# A minibinder on the strands of a glyoxalase-family protein

The surface this binder covers is built mostly of β-strands, with exposed aromatic side chains and charged residues nearby. It belongs to a Glyoxalase/Bleomycin resistance/Dioxygenase superfamily protein from Bacillota. All structures and outcomes here are computed predictions, with no laboratory measurement behind them.

Target sequence: MKGYDNFFLPVGDLKQAGYYYGQMLGLDVKFDFSAKGMLAYRIGREEPAVILKDTSHFPIAQPAIWFLVDDARRKYNELREKGVAFNSEPFAIATGTAVEFEDPFGNRLGITDYIKR

Starting binder, 92 residues: GKVFDTYEELREEALRVLDEGGEDAEDEVVEFIENYAERKGLDPHELAELFTAMLEESGDPDLAIDAIFQYENGNGSDINSFRHAVIIMLER

In silico complex, binder last:
């Protein structure tokens, strides 16, 4: 693992969550797509954000930790050989490759890279 | 080409052009964004790529234009990291 990509948290109500994260926790908004069910908070000067997903827009959203890797296809193959069960084959996104999996304890994880193609 | 002083002017005209459609609508909006970026001291090519990537990934013209505003307003983020974060959100 090279680092963290982002952290995803489901919320039932973005307005209430906005008050909690913005006012009570004192976090600054990184980007606001709340009309589309997404609201991201900046954590210090770090690039990874806490990204809230409204379950009314994303009913299957789960808490997730995403890791940044140098090459997601290579890491996928390495981890699969060690017995990691992935949810799918790696898939293309506009900025690189991504894939999700669950650890043996039911926690959602992802790996992604920035290899353009 | 058209030059816009504010994001709101850019957004209104871009959405109008995309809604009317036509063979050249996306290319025309890309030109609007490039000209806007130059006026704001941003990289025209990077902002145009942000728009086209968001439009392709989301199929949502409103979200794709709004990404320009969110990126501009979020000063200090790397554009590739911002684009990546938004794309991951749309997929997950």

Each step makes replacements in the incumbent, the best design so far, and they carry forward only if the variant ranks higher.

## 1. A67L and L90F

Does the A67L/L90F variant bind more tightly than the starting design? No, predicted binding is weaker. Binder Ala67 grazes target Phe33, while binder Leu90 rests against target Met38. Both replacements add bulk and may crowd these sites, but the variant has no reliable pose to confirm it.

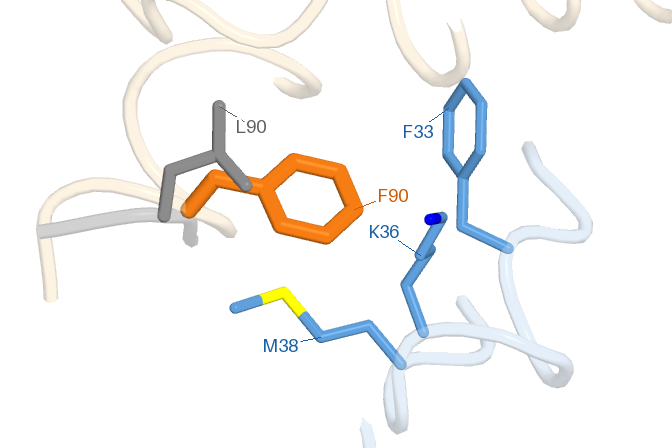
L90F near target Phe33, Lys36 and Met38, with the old side chain gray, the new one orange and target residues blue. Each close-up shows one of several predicted models, with close polar atoms joined by dashes; the discussion ignores those that don't recur across predictions.

## 2. D78I

Is the D78I variant a stronger or weaker binder than the incumbent? A far weaker one, by prediction. The binder's loop residue Asp78 only brushes target Glu47, and the variant cannot be confidently placed. So slight a contact does not explain the loss; perhaps aspartate supports the loop's shape.

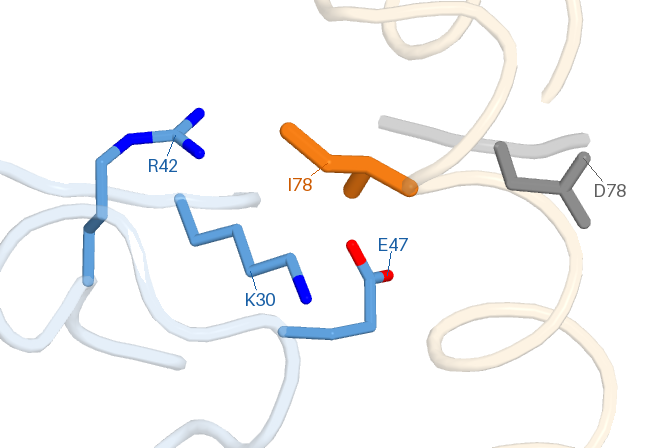
D78I overlaid on the incumbent's pose, near target Lys30, Arg42 and Glu47.

## 3. A85Y and R92A

What is the verdict on A85Y with R92A? Detrimental, as modelled. Binder Ala85 sits against target Phe31. The binder's terminal Arg92 lies on target Trp66 and Phe91 and forms a salt bridge with Glu100. With no dependable new pose, crowding by tyrosine and loss of arginine's contacts are both plausible causes.

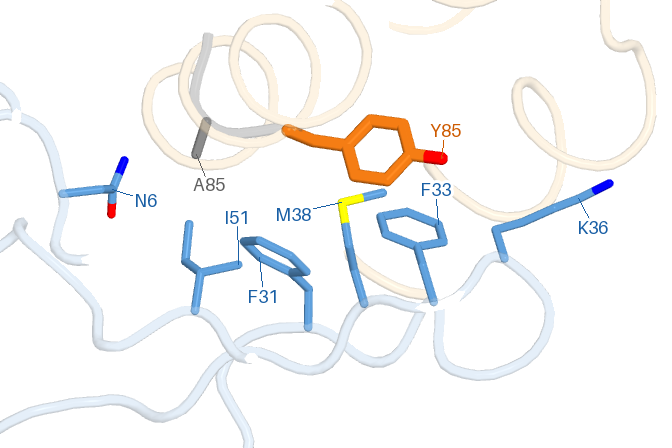
A85Y among target Asn6, Phe31, Phe33, Met38 and Ile51.

## 4. S77N and S81G

Do S77N and S81G tighten binding? No, predicted binding is essentially unchanged, and the incumbent stays. Binder Ser77 skims target Lys30, Arg42 and Glu47, whereas asparagine skims only Arg42. Glycine removes binder Ser81's hydrogen bond to target Glu47, which suggests that bond is worth little, unless the replacements offset each other.

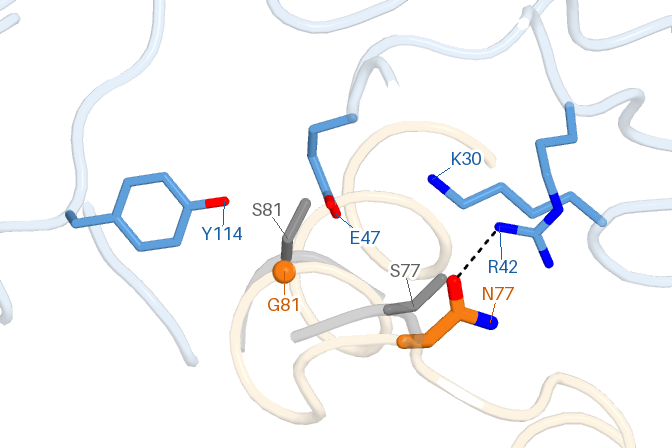
S81G and S77N beside target Lys30, Arg42, Glu47 and Tyr114.

## 5. L63V and F82Y

Do L63V and F82Y make a stronger binder or a weaker one? A much weaker one is predicted. Binder Leu63 contacts target Phe33 and Lys36, and binder Phe82 meets target Phe31 and Phe33. The new contacts are uncertain, but valine may fall short, and tyrosine may bury an unpaired hydroxyl.

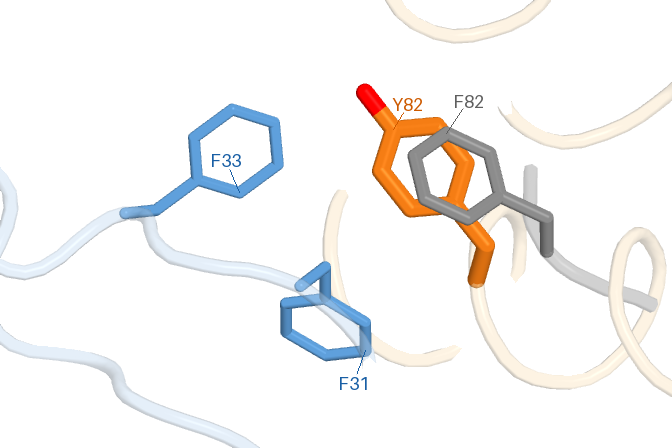
F82Y with target Phe31 and Phe33.

## 6. Q70S and L90D

How do Q70S and L90D fare? They are computed to be severely detrimental, leaving no trustworthy pose. Binder Gln70 lies across target Phe31, Asp32 and Phe33 and hydrogen-bonds to the Asp32 backbone. Serine probably cannot reach that far, while aspartate puts a charge where binder Leu90 meets nonpolar target Met38. Either could be responsible.

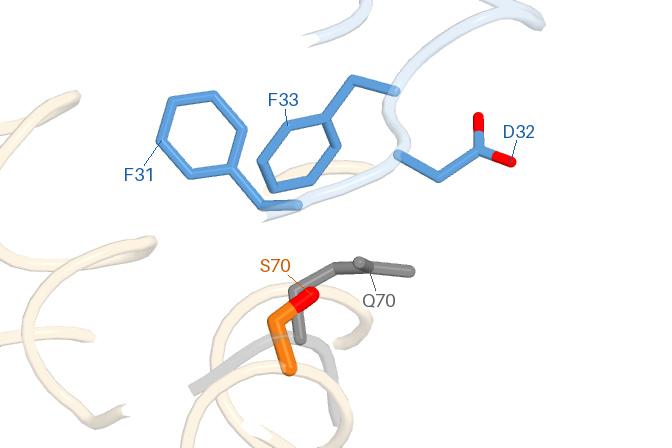
Q70S overlaid on the incumbent's pose, beside target Phe31, Asp32 and Phe33.

## 7. Y7H and H84Q

Does the Y7H/H84Q variant hold the target more tightly? No, it is expected to bind more weakly, and its placement is unresolved. Binder His84 hydrogen-bonds to target Thr95 and Thr112 and leans on Tyr114, a fit that flexible glutamine may not reproduce. Binder Tyr7, in helix 1, has no lasting target contact but could matter to the fold.

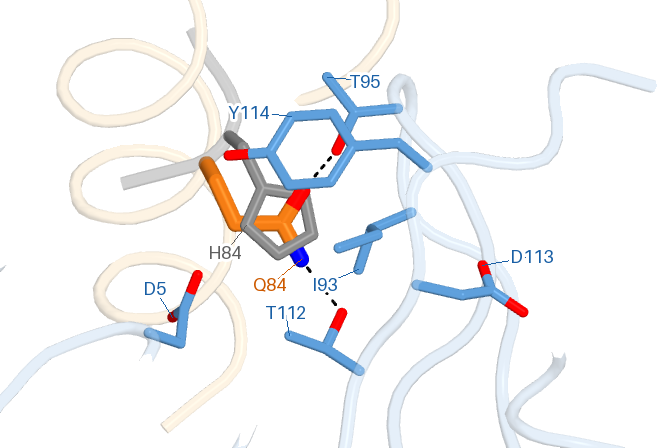
H84Q among target Ile93, Thr95, Thr112 and Tyr114.

## 8. H84Y

Which describes the H84Y variant, stronger or weaker? Weaker, in the prediction. Here binder His84 changes alone, and no clear pose emerges. Tyrosine keeps a ring, so histidine's compact size and its hydrogen bonds to target Thr95 and Thr112 probably count for more than aromaticity.

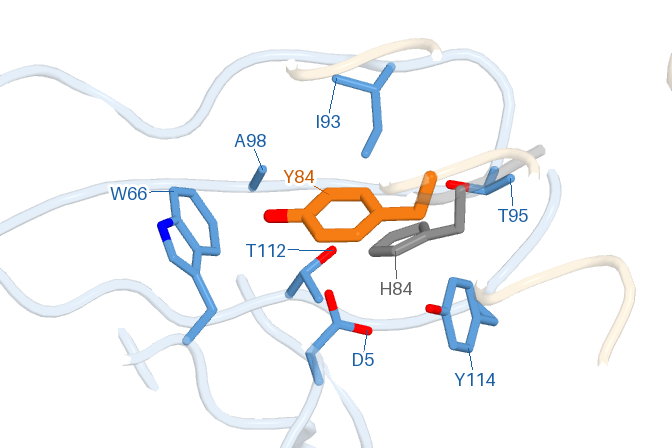
H84Y among target Trp66, Ile93, Thr95, Thr112 and Tyr114.

## 9. F82L

What is the verdict on F82L? Detrimental to predicted binding. Binder Phe82, in helix 5, nestles against target Phe31 and Phe33. Leucine's contacts cannot be established, but since it too is hydrophobic, this site seems to prefer a broad, flat ring.

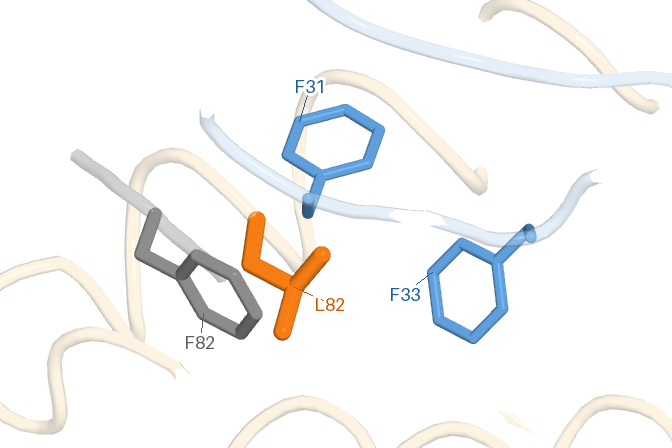
F82L beside target Phe31 and Phe33.

## 10. R83F and A85L

Is binding tighter with R83F and A85L? No, modelled binding weakens, and the pose is uncertain. Binder Arg83 touches target Thr95 and lies near the like-charged Lys116. Phenylalanine removes that charge, but any relief may be outweighed by leucine crowding target Phe31, where binder Ala85 fits. The two effects cannot be separated.

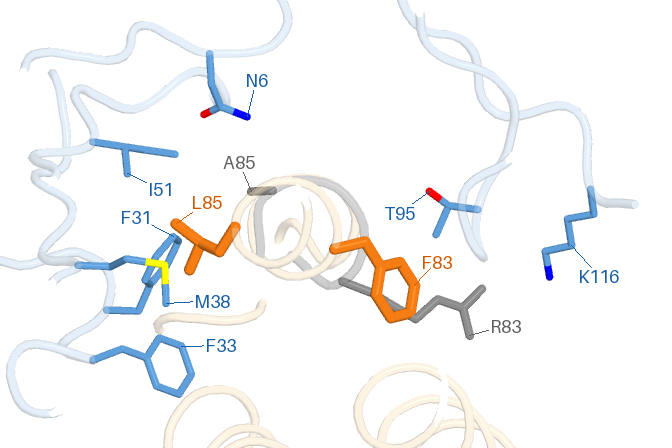
A85L and R83F overlaid on the incumbent's pose, near target Phe31, Phe33, Thr95 and Lys116.

## 11. F82Y and R92E

Stronger or weaker with F82Y and R92E? Far weaker by prediction, without a reliable pose. Glutamate replaces binder Arg92's salt bridge to target Glu100 with a likely repulsion. Tyrosine again brings a hydroxyl toward target Phe31 and Phe33. Both variants containing it suffer badly, though neither isolates it.

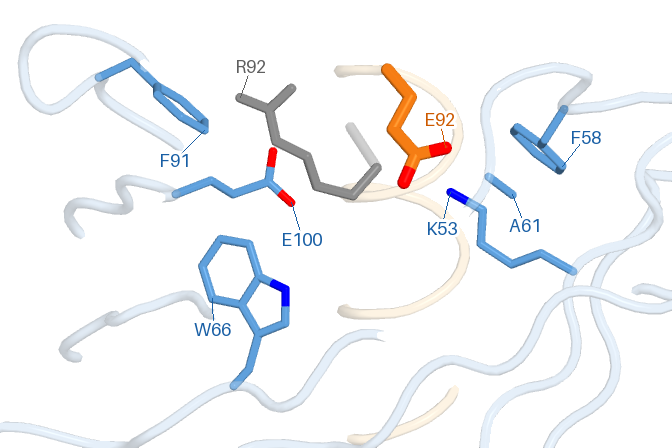
R92E overlaid on the incumbent's pose, near target Lys53, Trp66, Phe91 and Glu100.

## 12. E91R and R92Q

How do E91R and R92Q fare? They are predicted to be beneficial, and both enter the incumbent. Binder Glu91 hardly reaches target Ile93, whereas the new arginine lies against target Phe91, the kind of aromatic face that suits a cation.

Binder Gln92 keeps the contact with target Trp66 and the backbone hydrogen bond to Lys53, adds packing against target Phe8 and Lys53, and trades the Glu100 salt bridge for a hydrogen bond. Elsewhere, binder Glu57 loses its hydrogen bond to the backbone of target Ala94. The pair's broader packing may outweigh that loss.

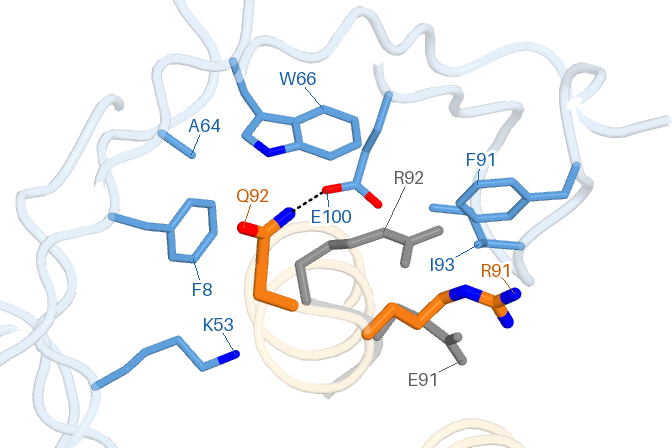
R92Q and E91R among target Phe8, Lys53, Trp66, Phe91 and Glu100.

## 13. A53T

Does the A53T variant bind more tightly than the incumbent? Yes, far more tightly in the prediction, so it takes over. Binder position 53, in helix 3, only grazes target Ala94 as either alanine or threonine. The contacts do not explain this large gain.

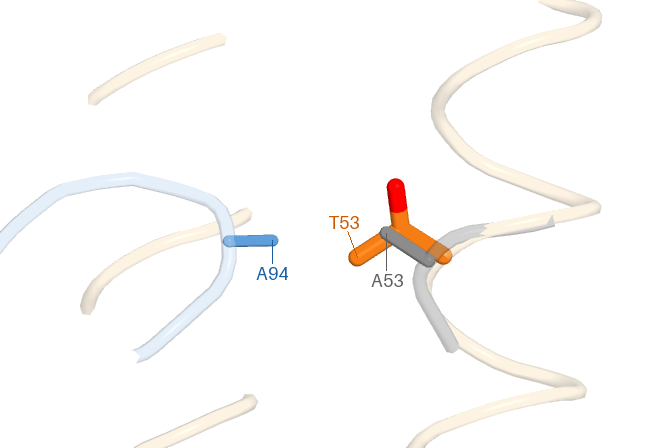
A53T beside target Ala94.

## 14. Q70D

Does Q70D give a stronger binder or a weaker one? A far weaker one, as computed, with no dependable pose. Binder Gln70 spans target Phe31 to Phe33 and hydrogen-bonds to the Asp32 backbone. Aspartate is shorter, lacks the amide donor and may be repelled by target Asp32. Insufficient reach would also fit the serine variant in step 6.

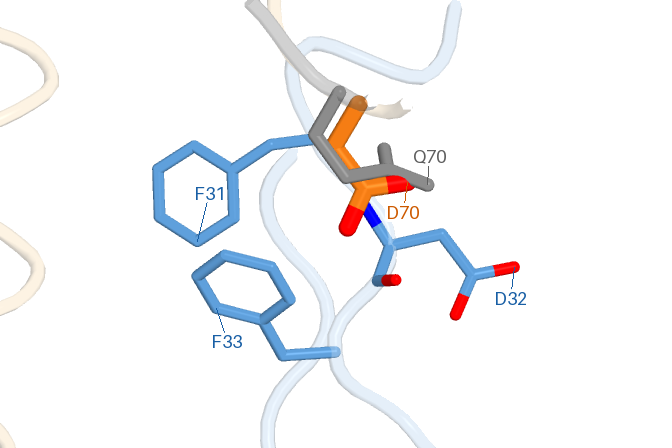
Q70D with target Phe31, Asp32 and Phe33.

## 15. D66L and G76I

What is the verdict on D66L with G76I? Beneficial, as modelled, and both carry forward. Binder Leu66 meets target Phe33 as aspartate does, but without a charge against the ring. Binder Gly76 only brushes target Arg42, while isoleucine settles on target Phe31.

Binder Asn75 also gains a backbone-to-backbone hydrogen bond with target Lys30, and a hydrogen bond to target Glu47 shifts from binder Ser77 to Ser81. Better nonpolar cover of the two rings is a likely reason, though neither replacement can be credited alone.

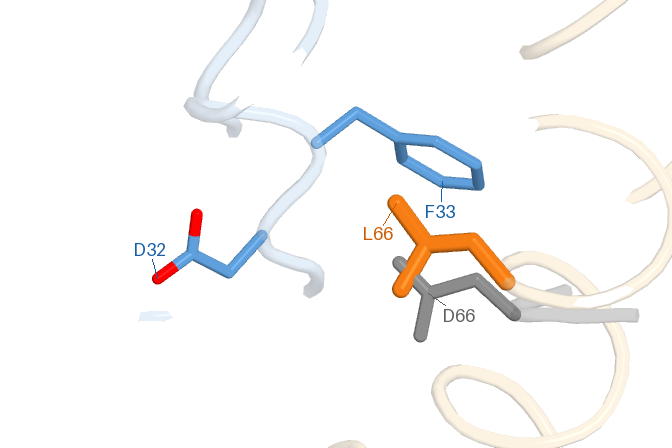
D66L beside target Asp32 and Phe33.

## 16. A67L

Does A67L on its own tighten binding? No, predicted binding is much weaker. Leucine, like binder Ala67, contacts target Phe33. However, binder Asn75 loses its bond to target Lys30, and binder Ile76 and Asn80 leave target Phe31 and Tyr114, respectively. New contacts from binder His84 and Ile88 to target Gly96 and Ala98 do not compensate. The extra bulk seems to shift the binder, consistent with step 1.

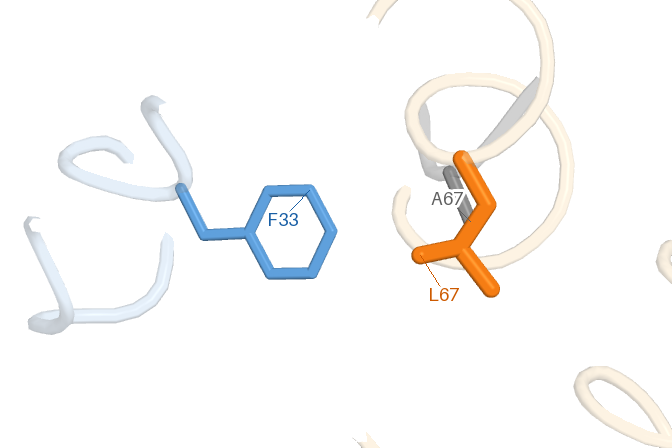
A67L beside target Phe33.

## 17. L63V and F82E

Is the L63V/F82E variant stronger or weaker than the incumbent? It is predicted to be far weaker, and its placement is unclear. Glutamate puts a charge where binder Phe82 meets target Phe31 and Phe33, which is probably costly to bury. Shortening binder Leu63 may also loosen contact with target Phe33 and Lys36.

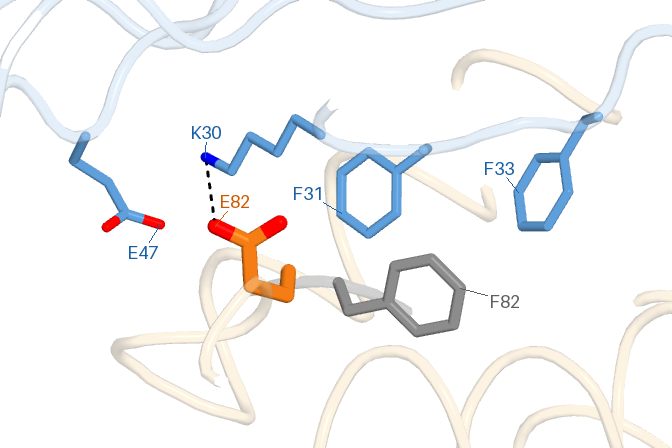
F82E among target Lys30, Phe31, Phe33 and Glu47.

## What does this target want from a binder?

The best design comes from step 15. It carries A53T, D66L, G76I, E91R and R92Q, ranks far above the start and has a confidently predicted interface.

Final binder: GKVFDTYEELREEALRVLDEGGEDAEDEVVEFIENYAERKGLDPHELAELFTTMLEESGDPDLAILAIFQYENGNISDINSFRHAVIIMLRQ

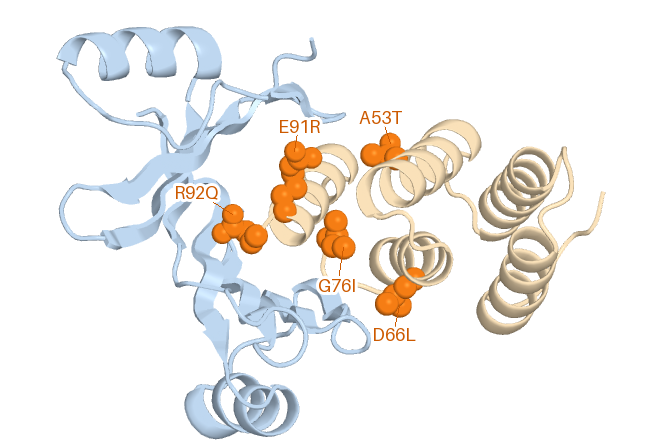
The final complex, with the target pale blue, the binder pale orange and side chains that differ from the start as orange spheres.

The predictions favor close nonpolar cover of target Phe31 and Phe33. On the binder, that means phenylalanine at 82, leucines at 63 and 66, isoleucine at 76 and a small alanine at 67. Binder Ile88 and Met89, never varied here, extend the cover over target Phe8, Met38, Ile51 and Trp66.

They also favor polar groups with suitable reach: binder Gln70 for the backbone of target Asp32, and binder His84 for target Thr95 and Thr112. Binder Arg91 and Gln92 are favored as a pair, and Thr53 strongly, for unclear reasons. Binder Asp60 and Asp62 form modelled salt bridges with target Lys36, though their value is untested.

On the binder, the predictions argue against enlarging Ala67, shortening Gln70, or giving up Asp78, Phe82 or His84. Bulk at 85 and acidic residues at 90 or 92 also look unfavorable, though that evidence comes only from paired replacements.